Designing a minibinder against a hotdog fold thioesterase

A glutamate followed by two isoleucines marks a strand on the surface of a hotdog fold thioesterase from Nosocomiicoccus, our target. The site there offers charge, hydrophobic surface and backbone hydrogen bonds side by side. Nothing here is measured in a lab: the structures and the effects of all changes are computed.

The target sequence is: MTNLLEAFNIEIIELNKKRAVIEVDITEAMHQPFGIVHGGMNAVLIETAASLGGTENVEEGYAAGVEINVNHIRPVSSGKLTTTAVPVHIGRTTQVWTAEITNDEGKITAVGRMTLTNMK

The starting binder sequence is: SEAEFYRLRELIKAAAKRNDVAAIERLEAQLEDWARRSNEGFLLSVEFEDGGRIKRVRVYKRDPQ

Modelled complex:
Amino acid sequence: MTNLLEAFNIEIIELNKKRAVIEVDITEAMHQPFGIVHGGMNAVLIETAASLGGTENVEEGYAAGVEINVNHIRPVSSGKLTTTAVPVHIGRTTQVWTAEITNDEGKITAVGRMTLTNMK
Amino acid sequence: SEAEFYRLRELIKAAAKRNDVAAIERLEAQLEDWARRSNEGFLLSVEFEDGGRIKRVRVYKRDPQ
């Protein structure tokens, strides 16, 4: 996770037990061959935000991804992506988070849901 | 007041780019005052390279501790 934040220069904007917000500037490395950001990057961003927020709710460990669902709403080629994750359920062993990605105009480009398991 | 946090964050990032540790310290004091007045929390983390140059700064909102 820390390595991926560095690799893509993902910036944390807010990080609480009930909210995680990250930003990333789009780079060529994120593109599919036709110059649109690869749909897999949406999954990377959603998992990153949800895992960061989920880990804030684990006392001596971290929250690990179990399942992710992503709907790719709007293609994007350049600019900045903001990912906002909030919890639906924070349990003793399992968490569920939802997230959305927005572009520079504030329009939704992807939405997702992440199931996490608490790891000690 | 939210705008104040983001303005201070940008100033800290700019100070980090010019390696101005003293400016970051003054801005941290302003963040502490902002946090007190707004009943908010923040993280400010400065990582240094060998030789003392700033490698990375992280500034974000978080729950008060």

All substitutions are in the binder. Each mutant is compared with the parent sequence, the best design so far.

We begin with R9W, R62L and D63R. Arg9, in the binder's first helix, forms a salt bridge with target Glu11. In a binder loop, Arg62 pairs with target Glu56 and Asp63 hydrogen-bonds through the backbone to target Asn16. The mutant is predicted to impair binding severely. No reliable pose emerges, plausibly because both salt bridges are lost.

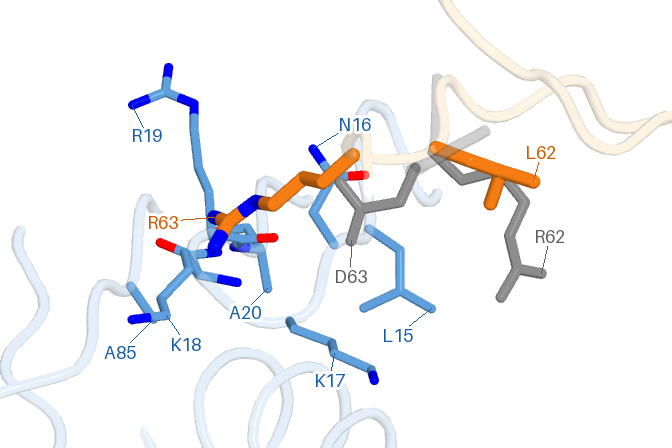
R62L and D63R near target Leu15, Asn16 and Lys17, with old side chains gray, new ones orange and target residues blue. These views use one predicted model apiece and draw its polar contacts as dashes; some don't hold up in repeat predictions, and the text doesn't count them.

Next come Y6L, R9W, Y60L and D63E. Besides the contacts of Arg9 and Asp63, these involve Tyr6, resting on target Ile13, and Tyr60, which reaches from the binder's second strand across target Ile12 through Leu15. The predicted effect is strongly negative. The binder's placement becomes uncertain; leucines may cover too little of what the rings covered.

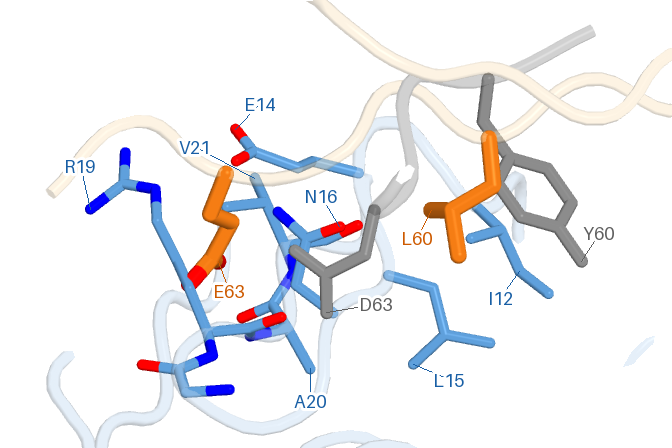
Y60L and D63E near target Ile12, Glu14, Leu15 and Asn16.

Consider Y6F, E40R and K61L. Tyr6 touches target Ile13, and loop residue Glu40 has no lasting partner. Lys61 lies against target Glu14 and makes backbone hydrogen bonds with target Ile13 and Leu15, pairing the two strands. This combination is predicted to improve binding and becomes the parent sequence. Phe6 and Leu61 keep the old contacts and Arg40 stays free, while binder Asp63 gains a hydrogen bond to target Asn16 despite nearing the like-charged Glu14. Less polar side chains may suit the strand, though no single substitution can be credited.

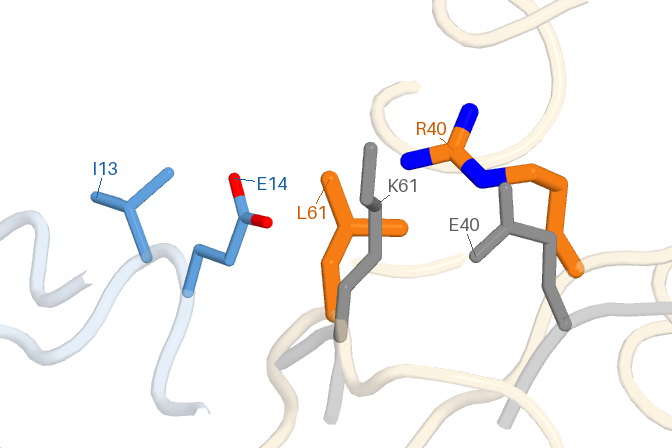
K61L and E40R with target Ile13 and Glu14.

Y60N, L61T and D63Q alter the binder segment running along target Ile12 through Asn16. They are computed to be highly unfavorable, and the model cannot settle on a pose. A small amide is probably a poor replacement for a ring lying on hydrophobic residues.

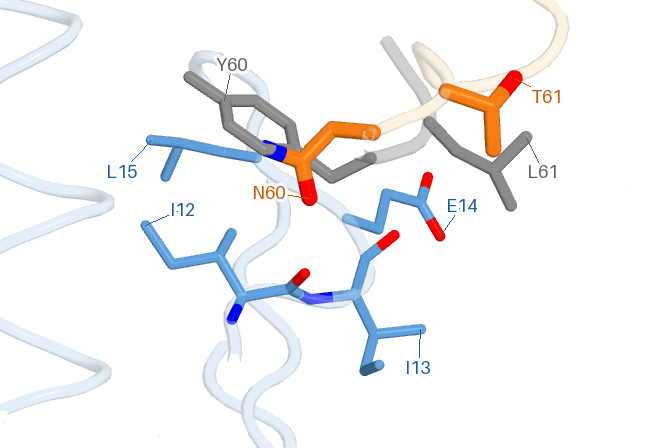
Y60N and L61T beside target Ile12 through Leu15.

Now take F6L, R56Y and Y60F. Phe6 and Tyr60 sit on the target strand, while Arg56, in the binder's second strand, forms a salt bridge with target Glu6 on a helix. The changes are predicted to destabilize the complex. Leu6 and Tyr56 have no stable contacts, and Phe60 keeps target Ile12, Ile13 and Leu15 but misses Glu14. Any of these losses could contribute.

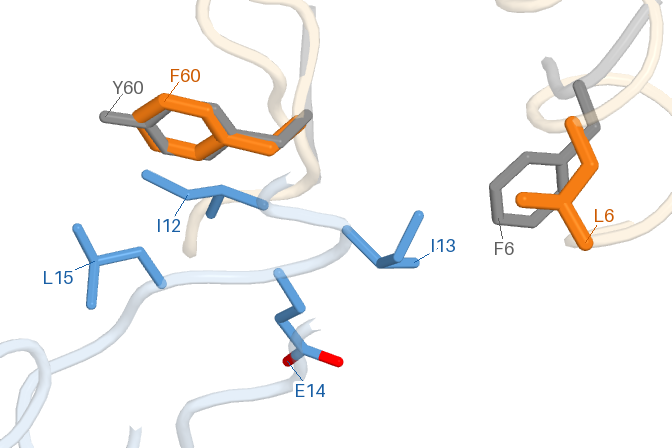
Y60F and F6L with target Ile12 through Leu15.

F6R, L43Y and L61K replace the ring on target Ile13, a first-strand residue without lasting target contact, and the leucine on target Glu14. The predicted effect is negative. Binder Lys61 and Arg40 both form salt bridges with target Glu14, but Arg6 leaves Ile13 for target Glu23, close to the like-charged Lys80. Tyr43 stays free, and binder Arg56 stops packing against target Glu6. The added ion pairs apparently do not repay the lost packing.

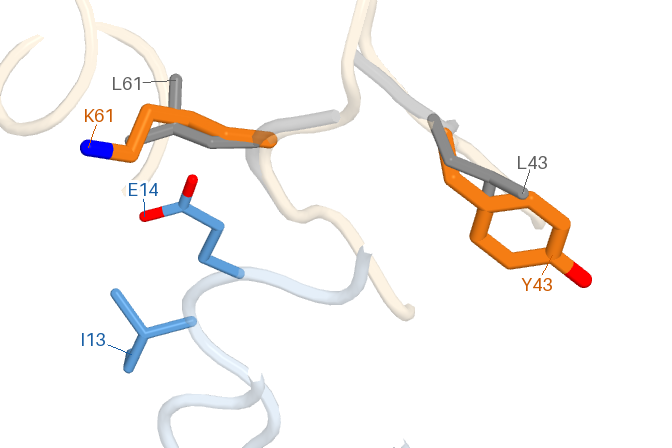
L61K and L43Y with target Ile13 and Glu14.

Y60M, L61F, R62Y and D63N rewrite four consecutive residues that contact target Ile12 through Asn16 and Glu56. Binding is predicted to be greatly impaired. No dependable pose remains, which suggests that hydrophobic bulk cannot stand in for this segment's particular shapes and charges.

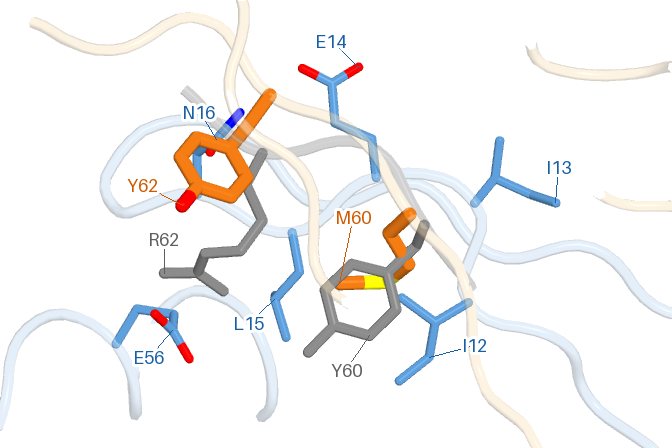
R62Y and Y60M near target Ile12 through Asn16 and Glu56.

With R9M, Y60H and R62T, we change the tyrosine on the target strand and two arginines. Besides their salt bridges, Arg9 and Arg62 now hydrogen-bond to the backbone of target Ile12 and Leu15, respectively. The mutant is computed to be very unfavorable. Its pose is unresolved, perhaps because neither methionine nor threonine can do an arginine's double duty.

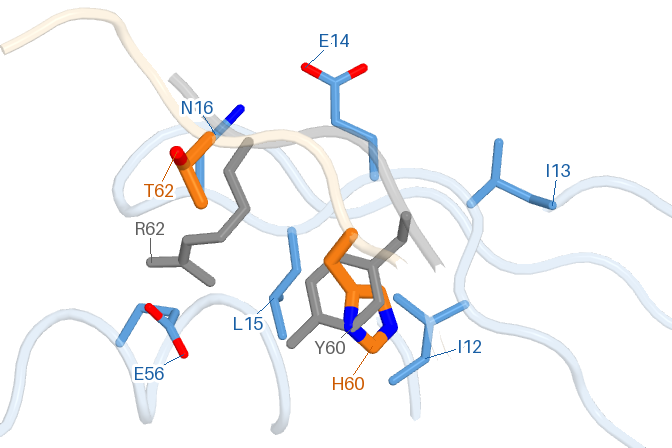
Y60H and R62T near target Ile12 through Asn16 and Glu56.

Turn to I12A, E47V, R56H and R58W. The binder's Ile12, in its first helix, and Glu47, in its first strand, have no regular target contact. Arg56 pairs with target Glu6, and nearby Arg58 only grazes target Leu5. The set is predicted to stabilize the complex, and all four are carried forward. Ala12 and Val47 remain free, Trp58 packs against target Leu5 and Ile12, and His56 hydrogen-bonds to target Glu11. Binder Lys55 takes over the bridge to Glu6, while binder Lys13 loses its bridge to Glu11. A broad ring bridging two hydrophobic side chains is a likely contributor, though it is not tested alone.

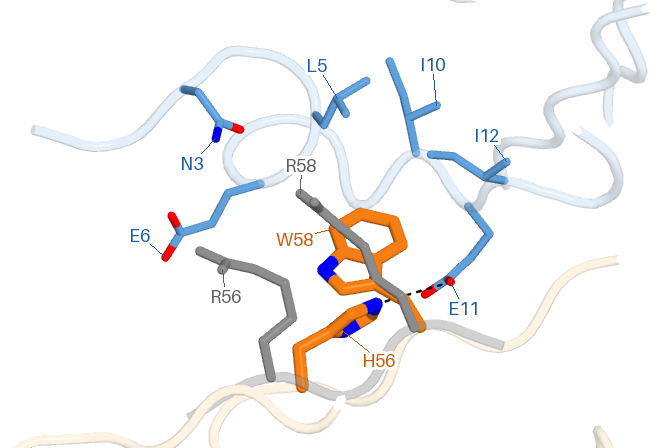
R58W and R56H with target Leu5, Glu6, Glu11 and Ile12.

F6W, K55R, V57I and Y60T change both rings near target Ile13, the lysine paired with target Glu6, and a valine brushing target Glu11. The predicted effect is sharply negative. Trp6 and Arg55 keep their partners, and Ile57 loses touch. Thr60 hydrogen-bonds to the backbone of target Ile12 but no longer covers Ile13. Binder His56 releases target Glu11, and Trp58 gains contacts with target Glu6 and Ile10. Threonine may simply be too small at position 60.

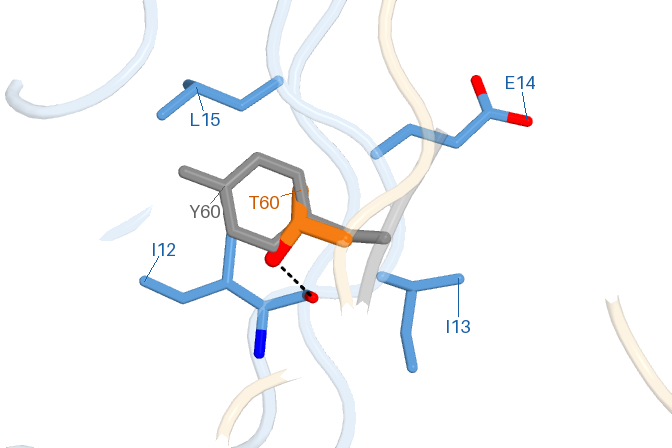
Y60T beside target Ile12 through Leu15.

R9N, H56Y, L61N and D63N affect two partners of target Glu11, the strand-pairing leucine, and the aspartate on target Asn16. They are predicted to destabilize the complex markedly. No trustworthy pose is found; among other possible causes, asparagine lacks the reach and charge of Arg9.

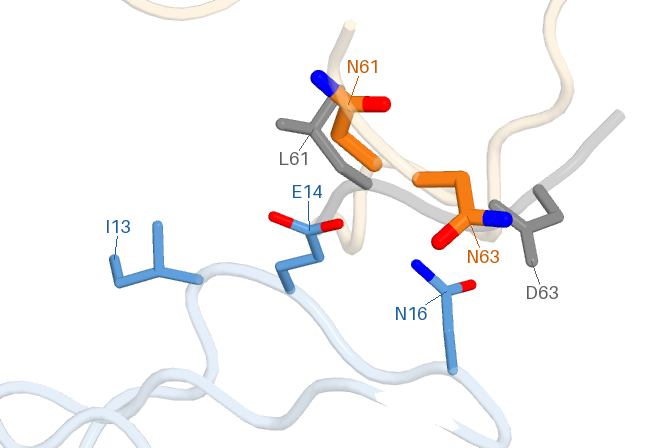
D63N and L61N near target Ile13, Glu14 and Asn16.

In R9G, K13R, W58T and Y60S, the two helix residues face target Glu11, Lys13 only faintly, and the two rings share target Ile12. The result is computed to be strongly unfavorable. The binder has no clear placement, presumably because much of its packing surface is gone.

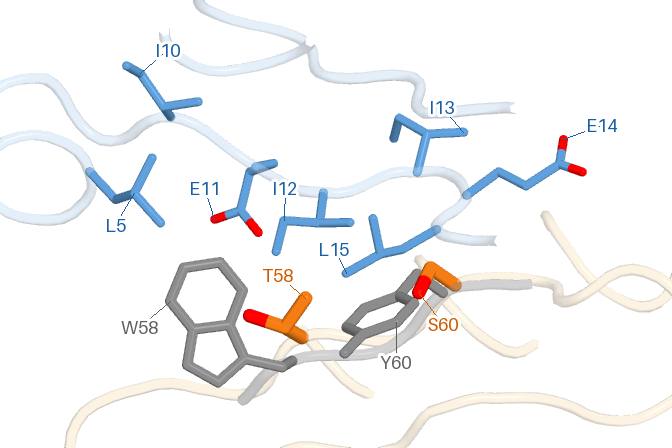
Y60S and W58T near target Leu5 and Ile10 through Leu15.

F6L, R9M and Y60F replace the rings at target Ile13 and the arginine on target Glu11. This mutant is predicted to impair binding heavily, and its pose is uncertain. F6L and Y60F retained a pose earlier, so losing Arg9 may matter, although the accompanying residues also differ.

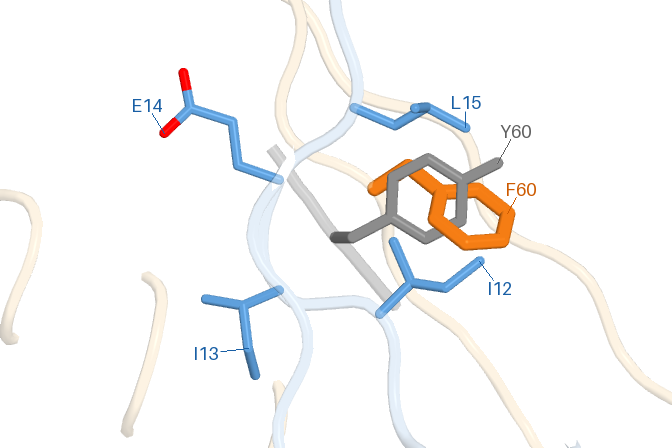
Y60F beside target Ile12 through Leu15.

R9K, V57I, Y60K and D63K alter residues along target Glu11 through Asn16. Here the predicted effect is large and negative, with no convincing pose. Lysine keeps the charge at position 9, but it probably cannot match arginine's multiple hydrogen bonds, or tyrosine's flat surface at position 60.

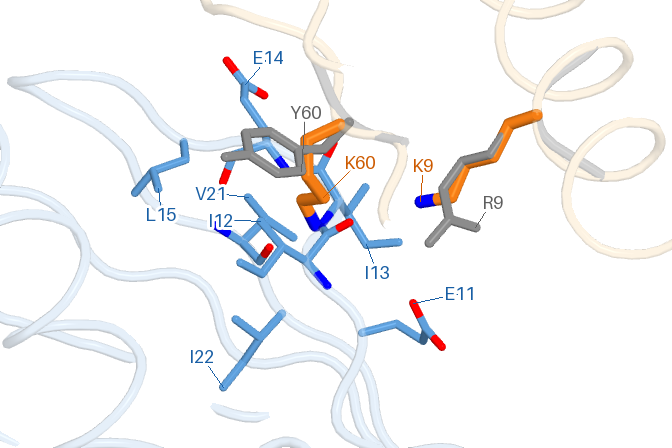
Y60K and R9K near target Glu11 through Leu15.

E10R, N39G and S45E fall in the binder's first helix, a loop and its first strand, and none of the old residues holds a target contact. The substitutions are computed to be favorable and join the parent sequence. The new residues also stay clear of the target. Binder Lys13 regains its bridge to target Glu11, while Arg62 loses its hydrogen bond to target Leu15. The contacts do not clearly explain the gain.

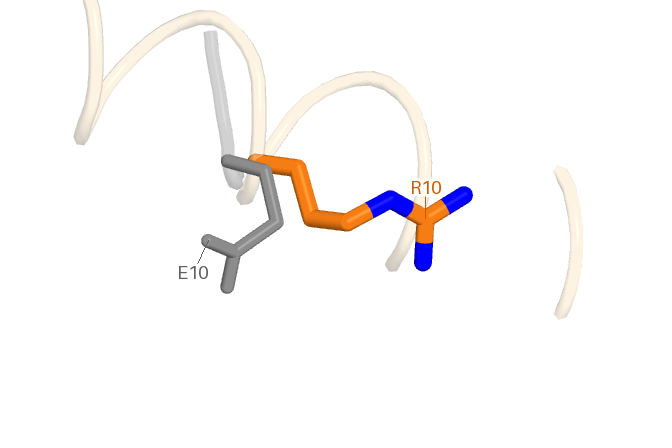
E10R, with no target residue close enough to draw.

R9K, K55F, R62L and D63E change the partners of target Glu11, Glu6, Glu56 and Asn16, respectively. They are predicted to destabilize the complex greatly. The pose cannot be assigned, possibly because two target glutamates lose their countercharges.

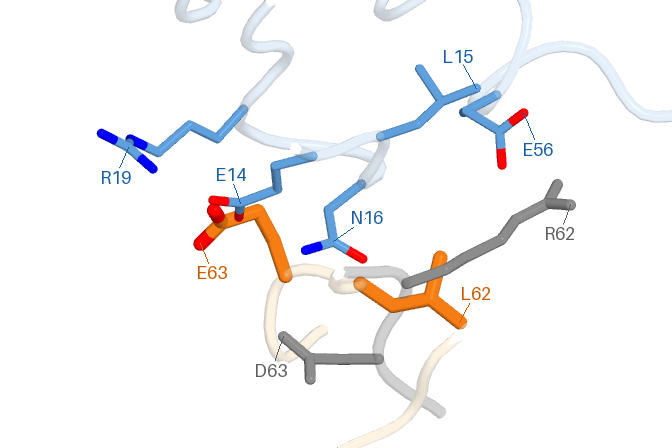
D63E and R62L near target Glu14, Leu15, Asn16 and Glu56.

The best design overall carries Y6F, E10R, I12A, N39G, E40R, S45E, E47V, R56H, R58W and K61L, and is predicted to bind far better than the start.

Its sequence is: SEAEFFRLRRLAKAAAKRNDVAAIERLEAQLEDWARRSGRGFLLEVVFEDGGRIKHVWVYLRDPQ

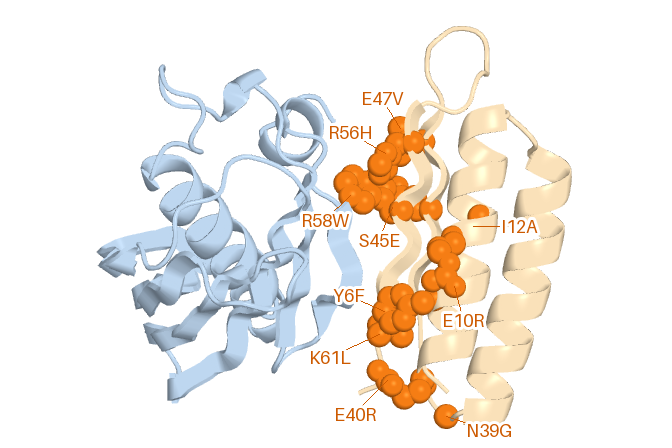
The final complex, with the target pale blue, the binder pale orange and side chains that differ from the start as orange spheres.

The predictions favor a binder whose backbone at position 61 pairs with target Ile13 and Leu15, flanked by aromatic side chains: Phe6 on target Ile13, Trp58 on target Leu5 and Ile12, and Tyr60 across target Ile12 through Leu15. Around this core they favor polar partners: Arg9, Lys13 and His56 for target Glu11, Lys55 for target Glu6, Arg62 for target Glu56, and Asp63 for target Asn16. They disfavor trading ring packing for extra charge, or replacing Arg9, Tyr60, Arg62 or Asp63, even with similar residues. Every mutant altering one of those four is predicted to bind worse, although always alongside other substitutions.